The target is the chromo shadow domain-containing protein of the potato aphid, Macrosiphum euphorbiae, or possibly one domain of it. Chromo shadow domains are best known from heterochromatin protein 1, where they mediate pairing between two copies of the protein. Everything below, structures and outcomes alike, was computed by a structure prediction model, and no experiment has tested it.

Target sequence: MANIATPTTKSFYVFNGFEAGLKPRDIINLKNYNGQNYFLIKWWKTEDPTFVKTEVANARCPLLVCEFYQKHTVFKGATILSKGKRNLT

The site combines strands and loops. Its strands supply Ile28, Asn29, Lys31, Asn32, Tyr33, Tyr38, Leu40 and Phe51; its loops add Asn3, Thr9, Lys10, Ser11, Tyr13, Val14 and Asn34. It is therefore a surface rich in aromatic rings, edged by polar groups and two lysines.

The binder is a nanobody, a single antibody domain that usually meets its target through three loops, CDR1, CDR2 and CDR3. Residues are counted sequentially along the chain, not by an antibody numbering scheme.

Starting binder sequence: QVQLVQSGGGLVQAGGSLRLSCAASVRLFRIFTIGWYRQAPGKQRELVADIFGGDEINYADSGKGRFTISRDNAKNTVYLQMNRLKPEDTAVYYCHADLVSSDEPDAWGQGTQVTVSS

In each trial, mutations were made to the best design so far, called the parent. The first parent was the starting binder, whose placement on the target was not predicted with confidence, so its contacts could not be read reliably.

Trial 1 combined phenylalanine 29 to glycine in CDR1 with leucine 99 to proline in CDR3. No dependable contacts were available for either old residue. The predicted effect was close to neutral, and the parent was kept. In the variant's model, the binder's Gly29 only grazed target Tyr13, while Pro99 made a hydrogen bond through its backbone to target Lys31. Glycine has no side chain to cover a tyrosine ring, which may explain the thin contact at position 29.

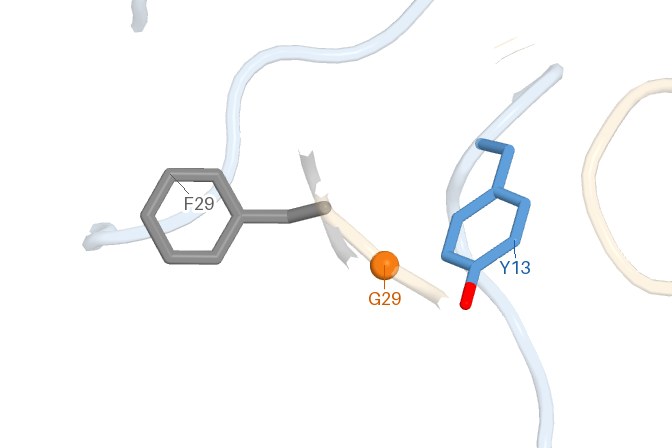
Close-up of phenylalanine 29 to glycine near target Tyr13, with the old side chain in gray, the new one in orange and the target residue in blue. Throughout, dashed lines are the polar contacts of just the one model drawn; a bond that most other predictions lack is treated as absent in the text.

Trial 2 changed two CDR1 residues: leucine 28 to arginine and phenylalanine 32 to leucine. Again, the parent offered no trustworthy contacts for comparison. The variant was inferior by the score, so neither mutation was carried forward. Its own placement was uncertain too, and the contacts cannot explain the drop.

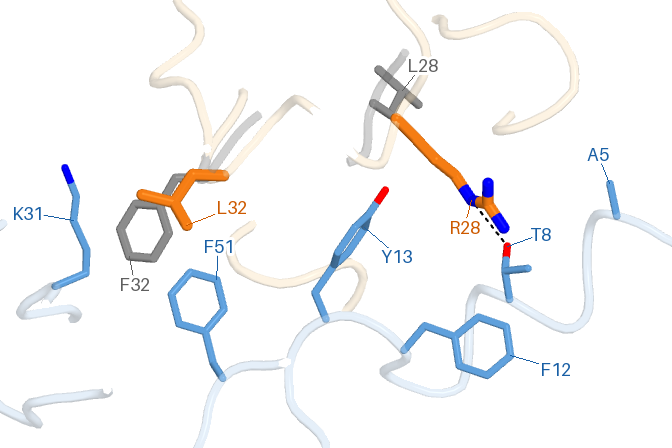
Close-up of leucine 28 to arginine and phenylalanine 32 to leucine, with target residues including Phe12, Tyr13, Lys31 and Phe51.

Trial 3 made a single CDR3 mutation, serine 102 to proline, still on the starting binder. What Ser102 touched was unknown. By the score, the variant and the parent were about level, and the parent stayed. With no reliable placement before or after, there was no contact from which to draw a reason.

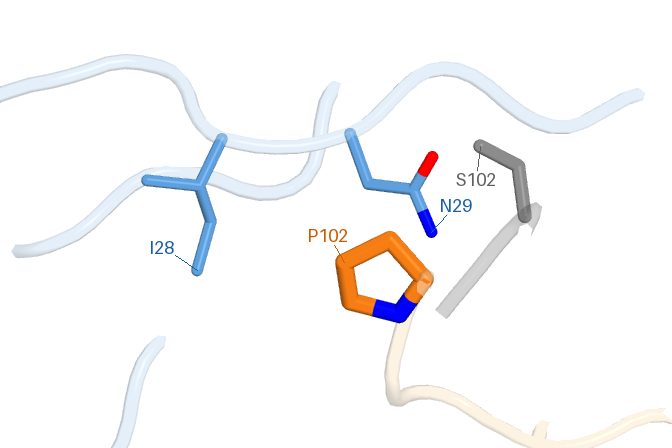
Close-up of serine 102 to proline, with target Ile28 and Asn29.

Trial 4 paired arginine 30 to serine in CDR1 with glycine 53 to isoleucine in CDR2. The old contacts were, once more, unresolved. The modelled interaction got stronger, and both mutations entered the new parent. Ile53 now lay against target Tyr13 and Phe51, whereas Ser30 had no lasting contact with the target. A nonpolar side chain suits two aromatic rings, so Ile53 probably contributed, though the pair was never separated.

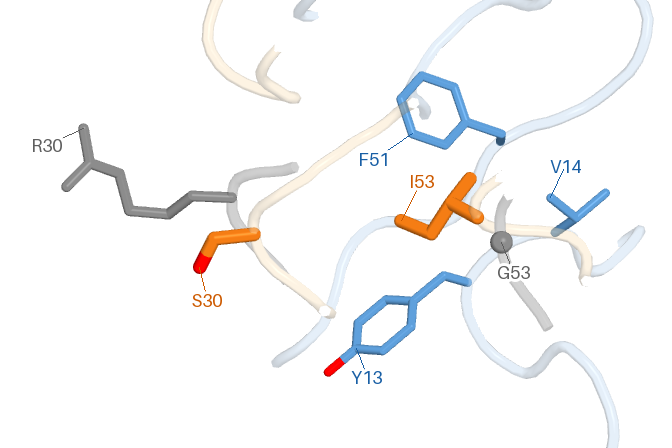
Close-up of arginine 30 to serine and glycine 53 to isoleucine, with target Tyr13, Val14 and Phe51.

Trial 5 changed two neighbours in CDR2, aspartate 55 to threonine and glutamate 56 to glutamine. In the parent, Asp55 lightly met target Thr9, Lys10 and Ser11, and Glu56 lightly met target Tyr33 and Tyr38. The predicted effect was negative, and the parent was retained. The variant no longer had a confident placement. Both mutations removed a negative charge, and losing Asp55's charge near Lys10 may have mattered, but the pair does not show which change did the harm.

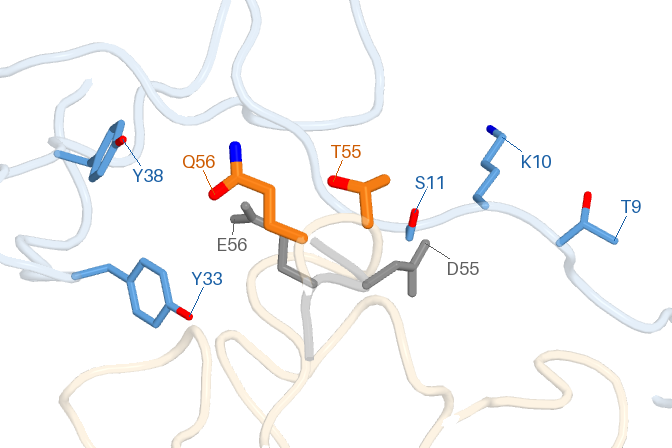
Close-up of aspartate 55 to threonine and glutamate 56 to glutamine, with target Thr9, Lys10, Ser11, Tyr33 and Tyr38.

Trial 6 joined asparagine 58 to glutamate in CDR2 with serine 101 to alanine in CDR3. Asn58 sat at the fringe of target Tyr33 and Asn34, and Ser101 brushed target Asn29. The score hardly moved, and the parent remained in place. Both new residues kept the same light contacts. The binder did shift on the target, and its unchanged Asp50 lost its contact with Tyr33. Since positions 58 and 101 were only peripheral, a small net effect is plausible.

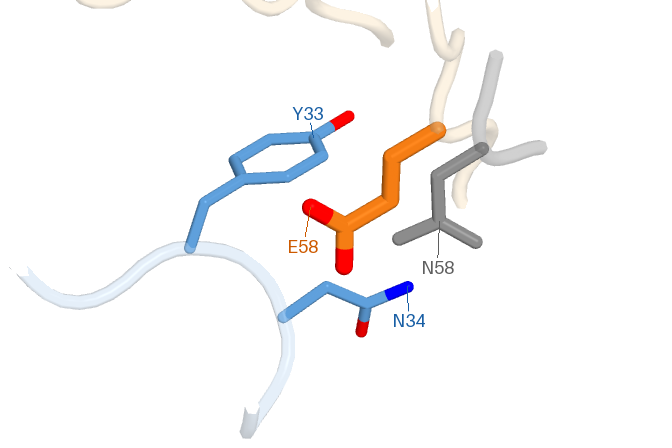
Close-up of asparagine 58 to glutamate, with target Tyr33 and Asn34.

Trial 7 combined phenylalanine 29 to isoleucine in CDR1 with valine 100 to glutamate in CDR3. Phe29 rested on target Tyr13; Val100 lay against target Phe51 and hydrogen-bonded through its backbone to target Asn29. The variant was far inferior by the score, and the parent was unchanged. No confident placement survived. Putting a charged glutamate where valine had met Phe51 is a likely problem, but the isoleucine may have contributed.

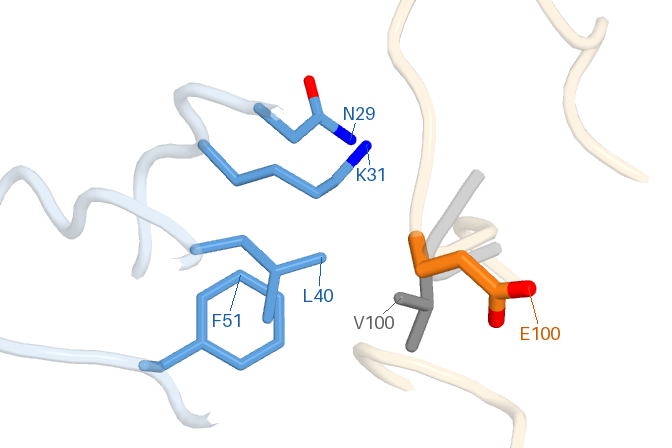
Close-up of valine 100 to glutamate, with target Asn29, Lys31, Leu40 and Phe51.

Trial 8 made serine 102 to proline in CDR3, this time on the parent carrying Ser30 and Ile53. Ser102 made only slight contact with target Asn29. The predicted effect was positive, and Pro102 joined the parent. The proline sat more fully against Asn29, perhaps because it offers a larger surface than serine. The same mutation had been neutral on the starting binder, so its predicted value depended on the rest of the design.

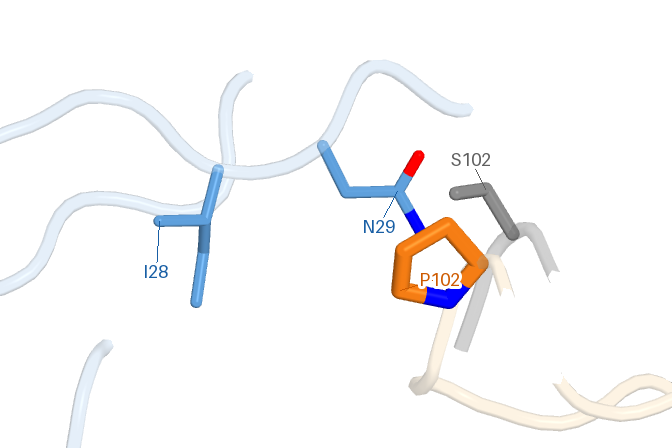
Close-up of serine 102 to proline, with target Ile28 and Asn29.

Trial 9 paired phenylalanine 29 to serine in CDR1 with isoleucine 53 to leucine in CDR2. Phe29 covered target Tyr13, and Ile53 touched both Tyr13 and target Phe51. The modelled interaction got weaker, and the parent held. Ser29 met target Phe12 and Tyr13 and gained hydrogen bonds to Tyr13, one of them through its backbone. Leu53 kept Phe51 but exchanged Tyr13 for target Val14. That lost contact may have outweighed the new bonds, although the pair leaves this open.

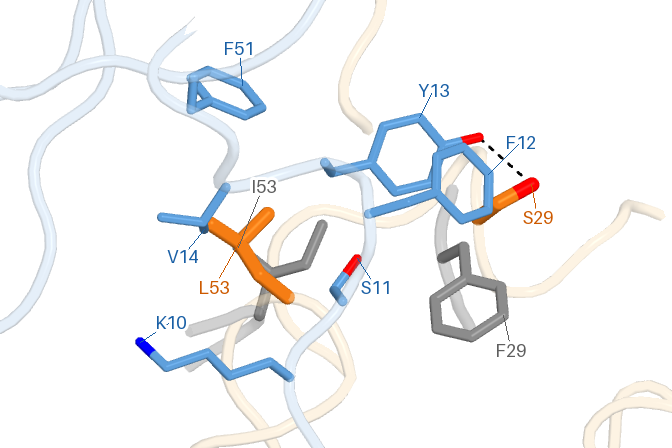
Close-up of phenylalanine 29 to serine and isoleucine 53 to leucine, with target residues including Phe12, Tyr13, Val14 and Phe51.

Trial 10 tested isoleucine 53 to leucine alone. As before, the parent's Ile53 sat against target Tyr13 and Phe51. The variant was inferior by the score, and isoleucine stayed. Leu53 reached the same two residues only lightly, and the binder's Phe29 lost its hold on Tyr13. Leucine is as nonpolar as isoleucine and similar in size, so shape, not polarity, is the likelier cause.

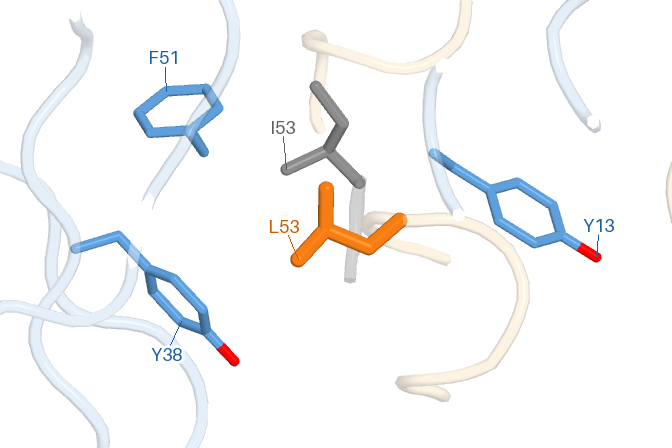
Close-up of isoleucine 53 to leucine, with target Tyr13, Tyr38 and Phe51.

Trial 11 changed two CDR2 residues, aspartate 50 to tyrosine and asparagine 58 to histidine. Asp50 hydrogen-bonded to target Tyr33 and lay against it; Asn58 lightly met Tyr33 and target Asn34. The predicted effect was strongly negative, and the parent stood. Confidence in the placement vanished. Replacing a small acid with a bulky ring probably cost the bond to Tyr33, though histidine 58 was not tested separately.

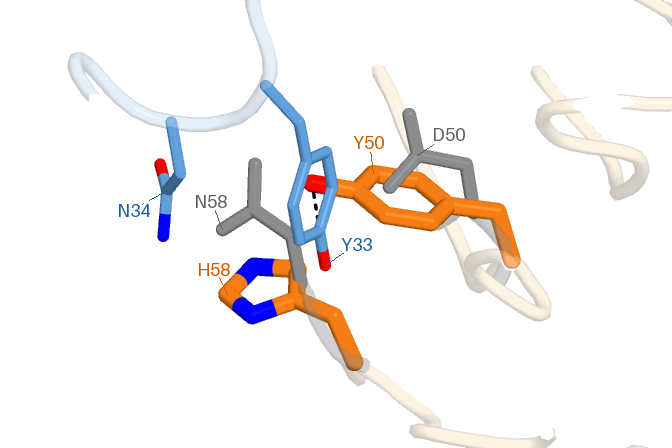
Close-up of aspartate 50 to tyrosine and asparagine 58 to histidine, with target Tyr33 and Asn34.

Trial 12 made one CDR2 mutation, phenylalanine 52 to tryptophan. Phe52 was in contact with target Val14, Tyr33 and Tyr38. The modelled interaction became much weaker, and phenylalanine was kept. The variant had no confident placement. Both side chains are aromatic, but tryptophan is larger and may not have fitted the space phenylalanine filled.

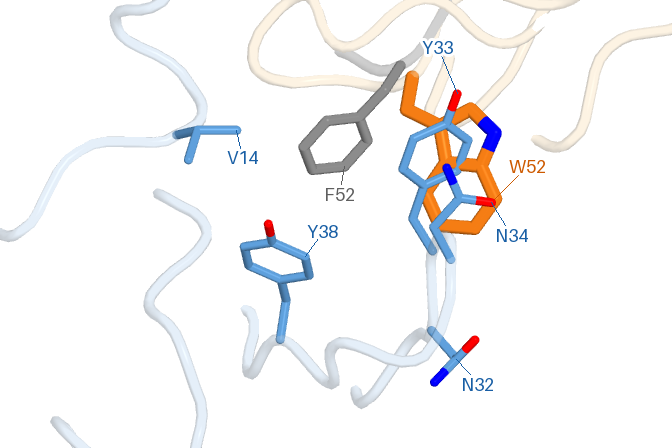
Close-up of phenylalanine 52 to tryptophan, with target Val14, Asn32, Tyr33, Asn34 and Tyr38.

Trial 13 combined phenylalanine 29 to serine in CDR1 with leucine 99 to phenylalanine in CDR3. Phe29 contacted target Tyr13, and Leu99 hydrogen-bonded through its backbone to target Lys31. The variant was superior by the score, and both mutations were carried forward. Yet Ser29 still met Tyr13, and Phe99 kept the backbone bond to Lys31. These unchanged contacts do not explain the gain or show which mutation produced it.

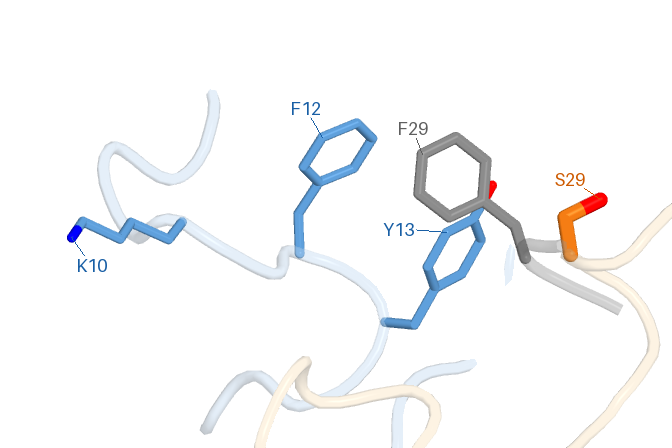
Close-up of phenylalanine 29 to serine, with target Lys10, Phe12 and Tyr13.

Trial 14 paired isoleucine 53 to glycine in CDR2 with valine 100 to glutamate in CDR3. Ile53 touched target Tyr13 and Phe51 and made a backbone hydrogen bond to target Ser11; Val100 met Phe51 and bonded through its backbone to target Asn29. The predicted effect was severely negative, leaving the parent as it was. The confident placement was lost. Together, the mutations removed one nonpolar side chain and put a charge in place of another, a plausible double loss around Phe51.

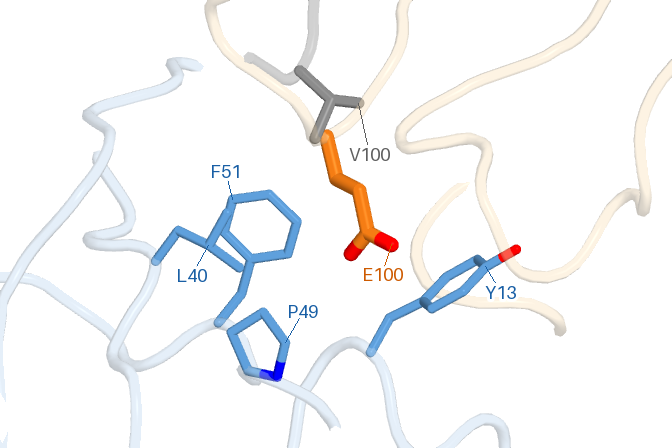
Close-up of valine 100 to glutamate, with target Tyr13, Leu40, Pro49 and Phe51.

Trial 15 joined threonine 33 to valine in CDR1 with isoleucine 53 to leucine in CDR2. Thr33 lay against target Tyr33, while Ile53 held target Tyr13 and Phe51 and bonded through its backbone to target Ser11. By the score, the variant was far inferior, and neither mutation was kept. Val33 still met Tyr33 and Leu53 still met both rings, but the bond to Ser11 was gone and the binder had shifted. Losing that bond may account for part of the drop, hardly all of it.

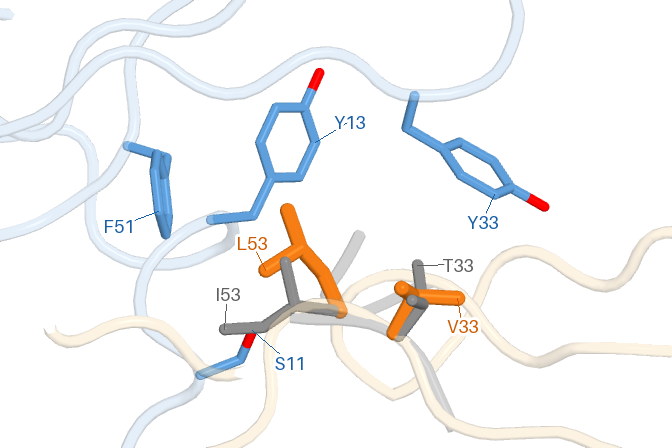
Close-up of threonine 33 to valine and isoleucine 53 to leucine, with target Ser11, Tyr13, Tyr33 and Phe51.

Trial 16 combined leucine 28 to glutamate in CDR1 with phenylalanine 99 to proline in CDR3. Leu28 had no lasting contact with the target, and Phe99 used its backbone to bond with target Lys31. The modelled interaction got stronger, and both mutations became part of the parent. Glu28 now hydrogen-bonded to target Tyr13 and lay against it, while Pro99 preserved the backbone bond to Lys31. The polar Glu28 probably helped by gaining that bond, but the binder also shifted, and proline's share is unknown.

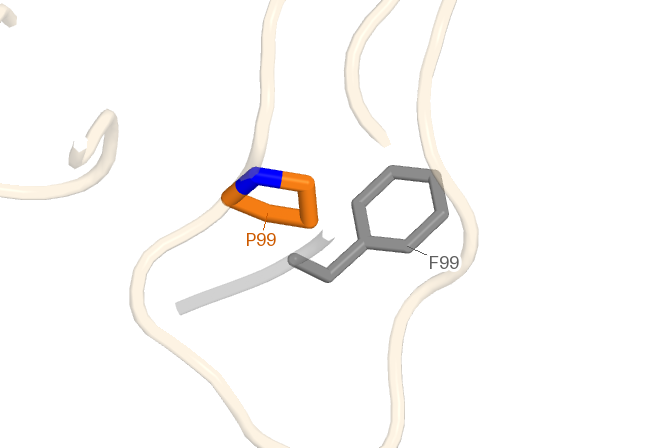
Close-up of phenylalanine 99 to proline, with no target residue near enough to be drawn.

That last variant was the overall best, far superior to the starting binder by the score and placed with confidence. It differed from the start by Glu28, Ser29, Ser30, Ile53, Pro99 and Pro102.

Final binder sequence: QVQLVQSGGGLVQAGGSLRLSCAASVRESSIFTIGWYRQAPGKQRELVADIFIGDEINYADSGKGRFTISRDNAKNTVYLQMNRLKPEDTAVYYCHADPVSPDEPDAWGQGTQVTVSS

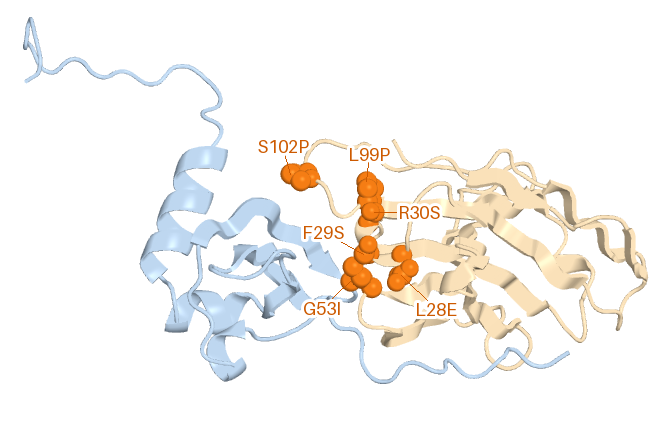
The whole final complex, with the target in pale blue, the binder in pale orange and the side chains that differ from the start as orange spheres.

What does this target want from a binder? The predictions favored a nonpolar core framed by polar contacts. In CDR2, position 53 called for isoleucine: leucine scored lower alone and in two pairs, and glycine failed badly in a pair with glutamate 100. Position 52 favored phenylalanine, which reached Val14, Tyr33 and Tyr38, over the larger tryptophan. Position 100 in CDR3 suited valine against Phe51; glutamate there accompanied two large losses, though always with a second mutation.

Around that core, acids appeared useful. Asp50 bonded to Tyr33, Glu56 met Tyr33 and bonded to Asn34, and Asp98, never varied, formed a salt bridge with Lys31. Replacing Asp50, or Asp55 and Glu56 together, accompanied losses, but only in pairs. Glu28 appeared promising beside Tyr13, with the same caution.

Phe32 touched Lys31, Asn32, Tyr33 and Phe51 in the final model, so a large aromatic side chain looks sensible there, although its one replacement was tested in a pair and without a clear placement. Position 29 was less clear: serine appeared in both a weaker and a stronger pair. At position 99, leucine, phenylalanine and proline all kept the backbone bond to Lys31, so the side chain mattered less to that contact. Proline 102 helped once Ser30 and Ile53 were present.

The predictions therefore advised against placing a charge at position 100, enlarging position 52 or trimming position 53, and in favor of judging each mutation in the context of the whole design.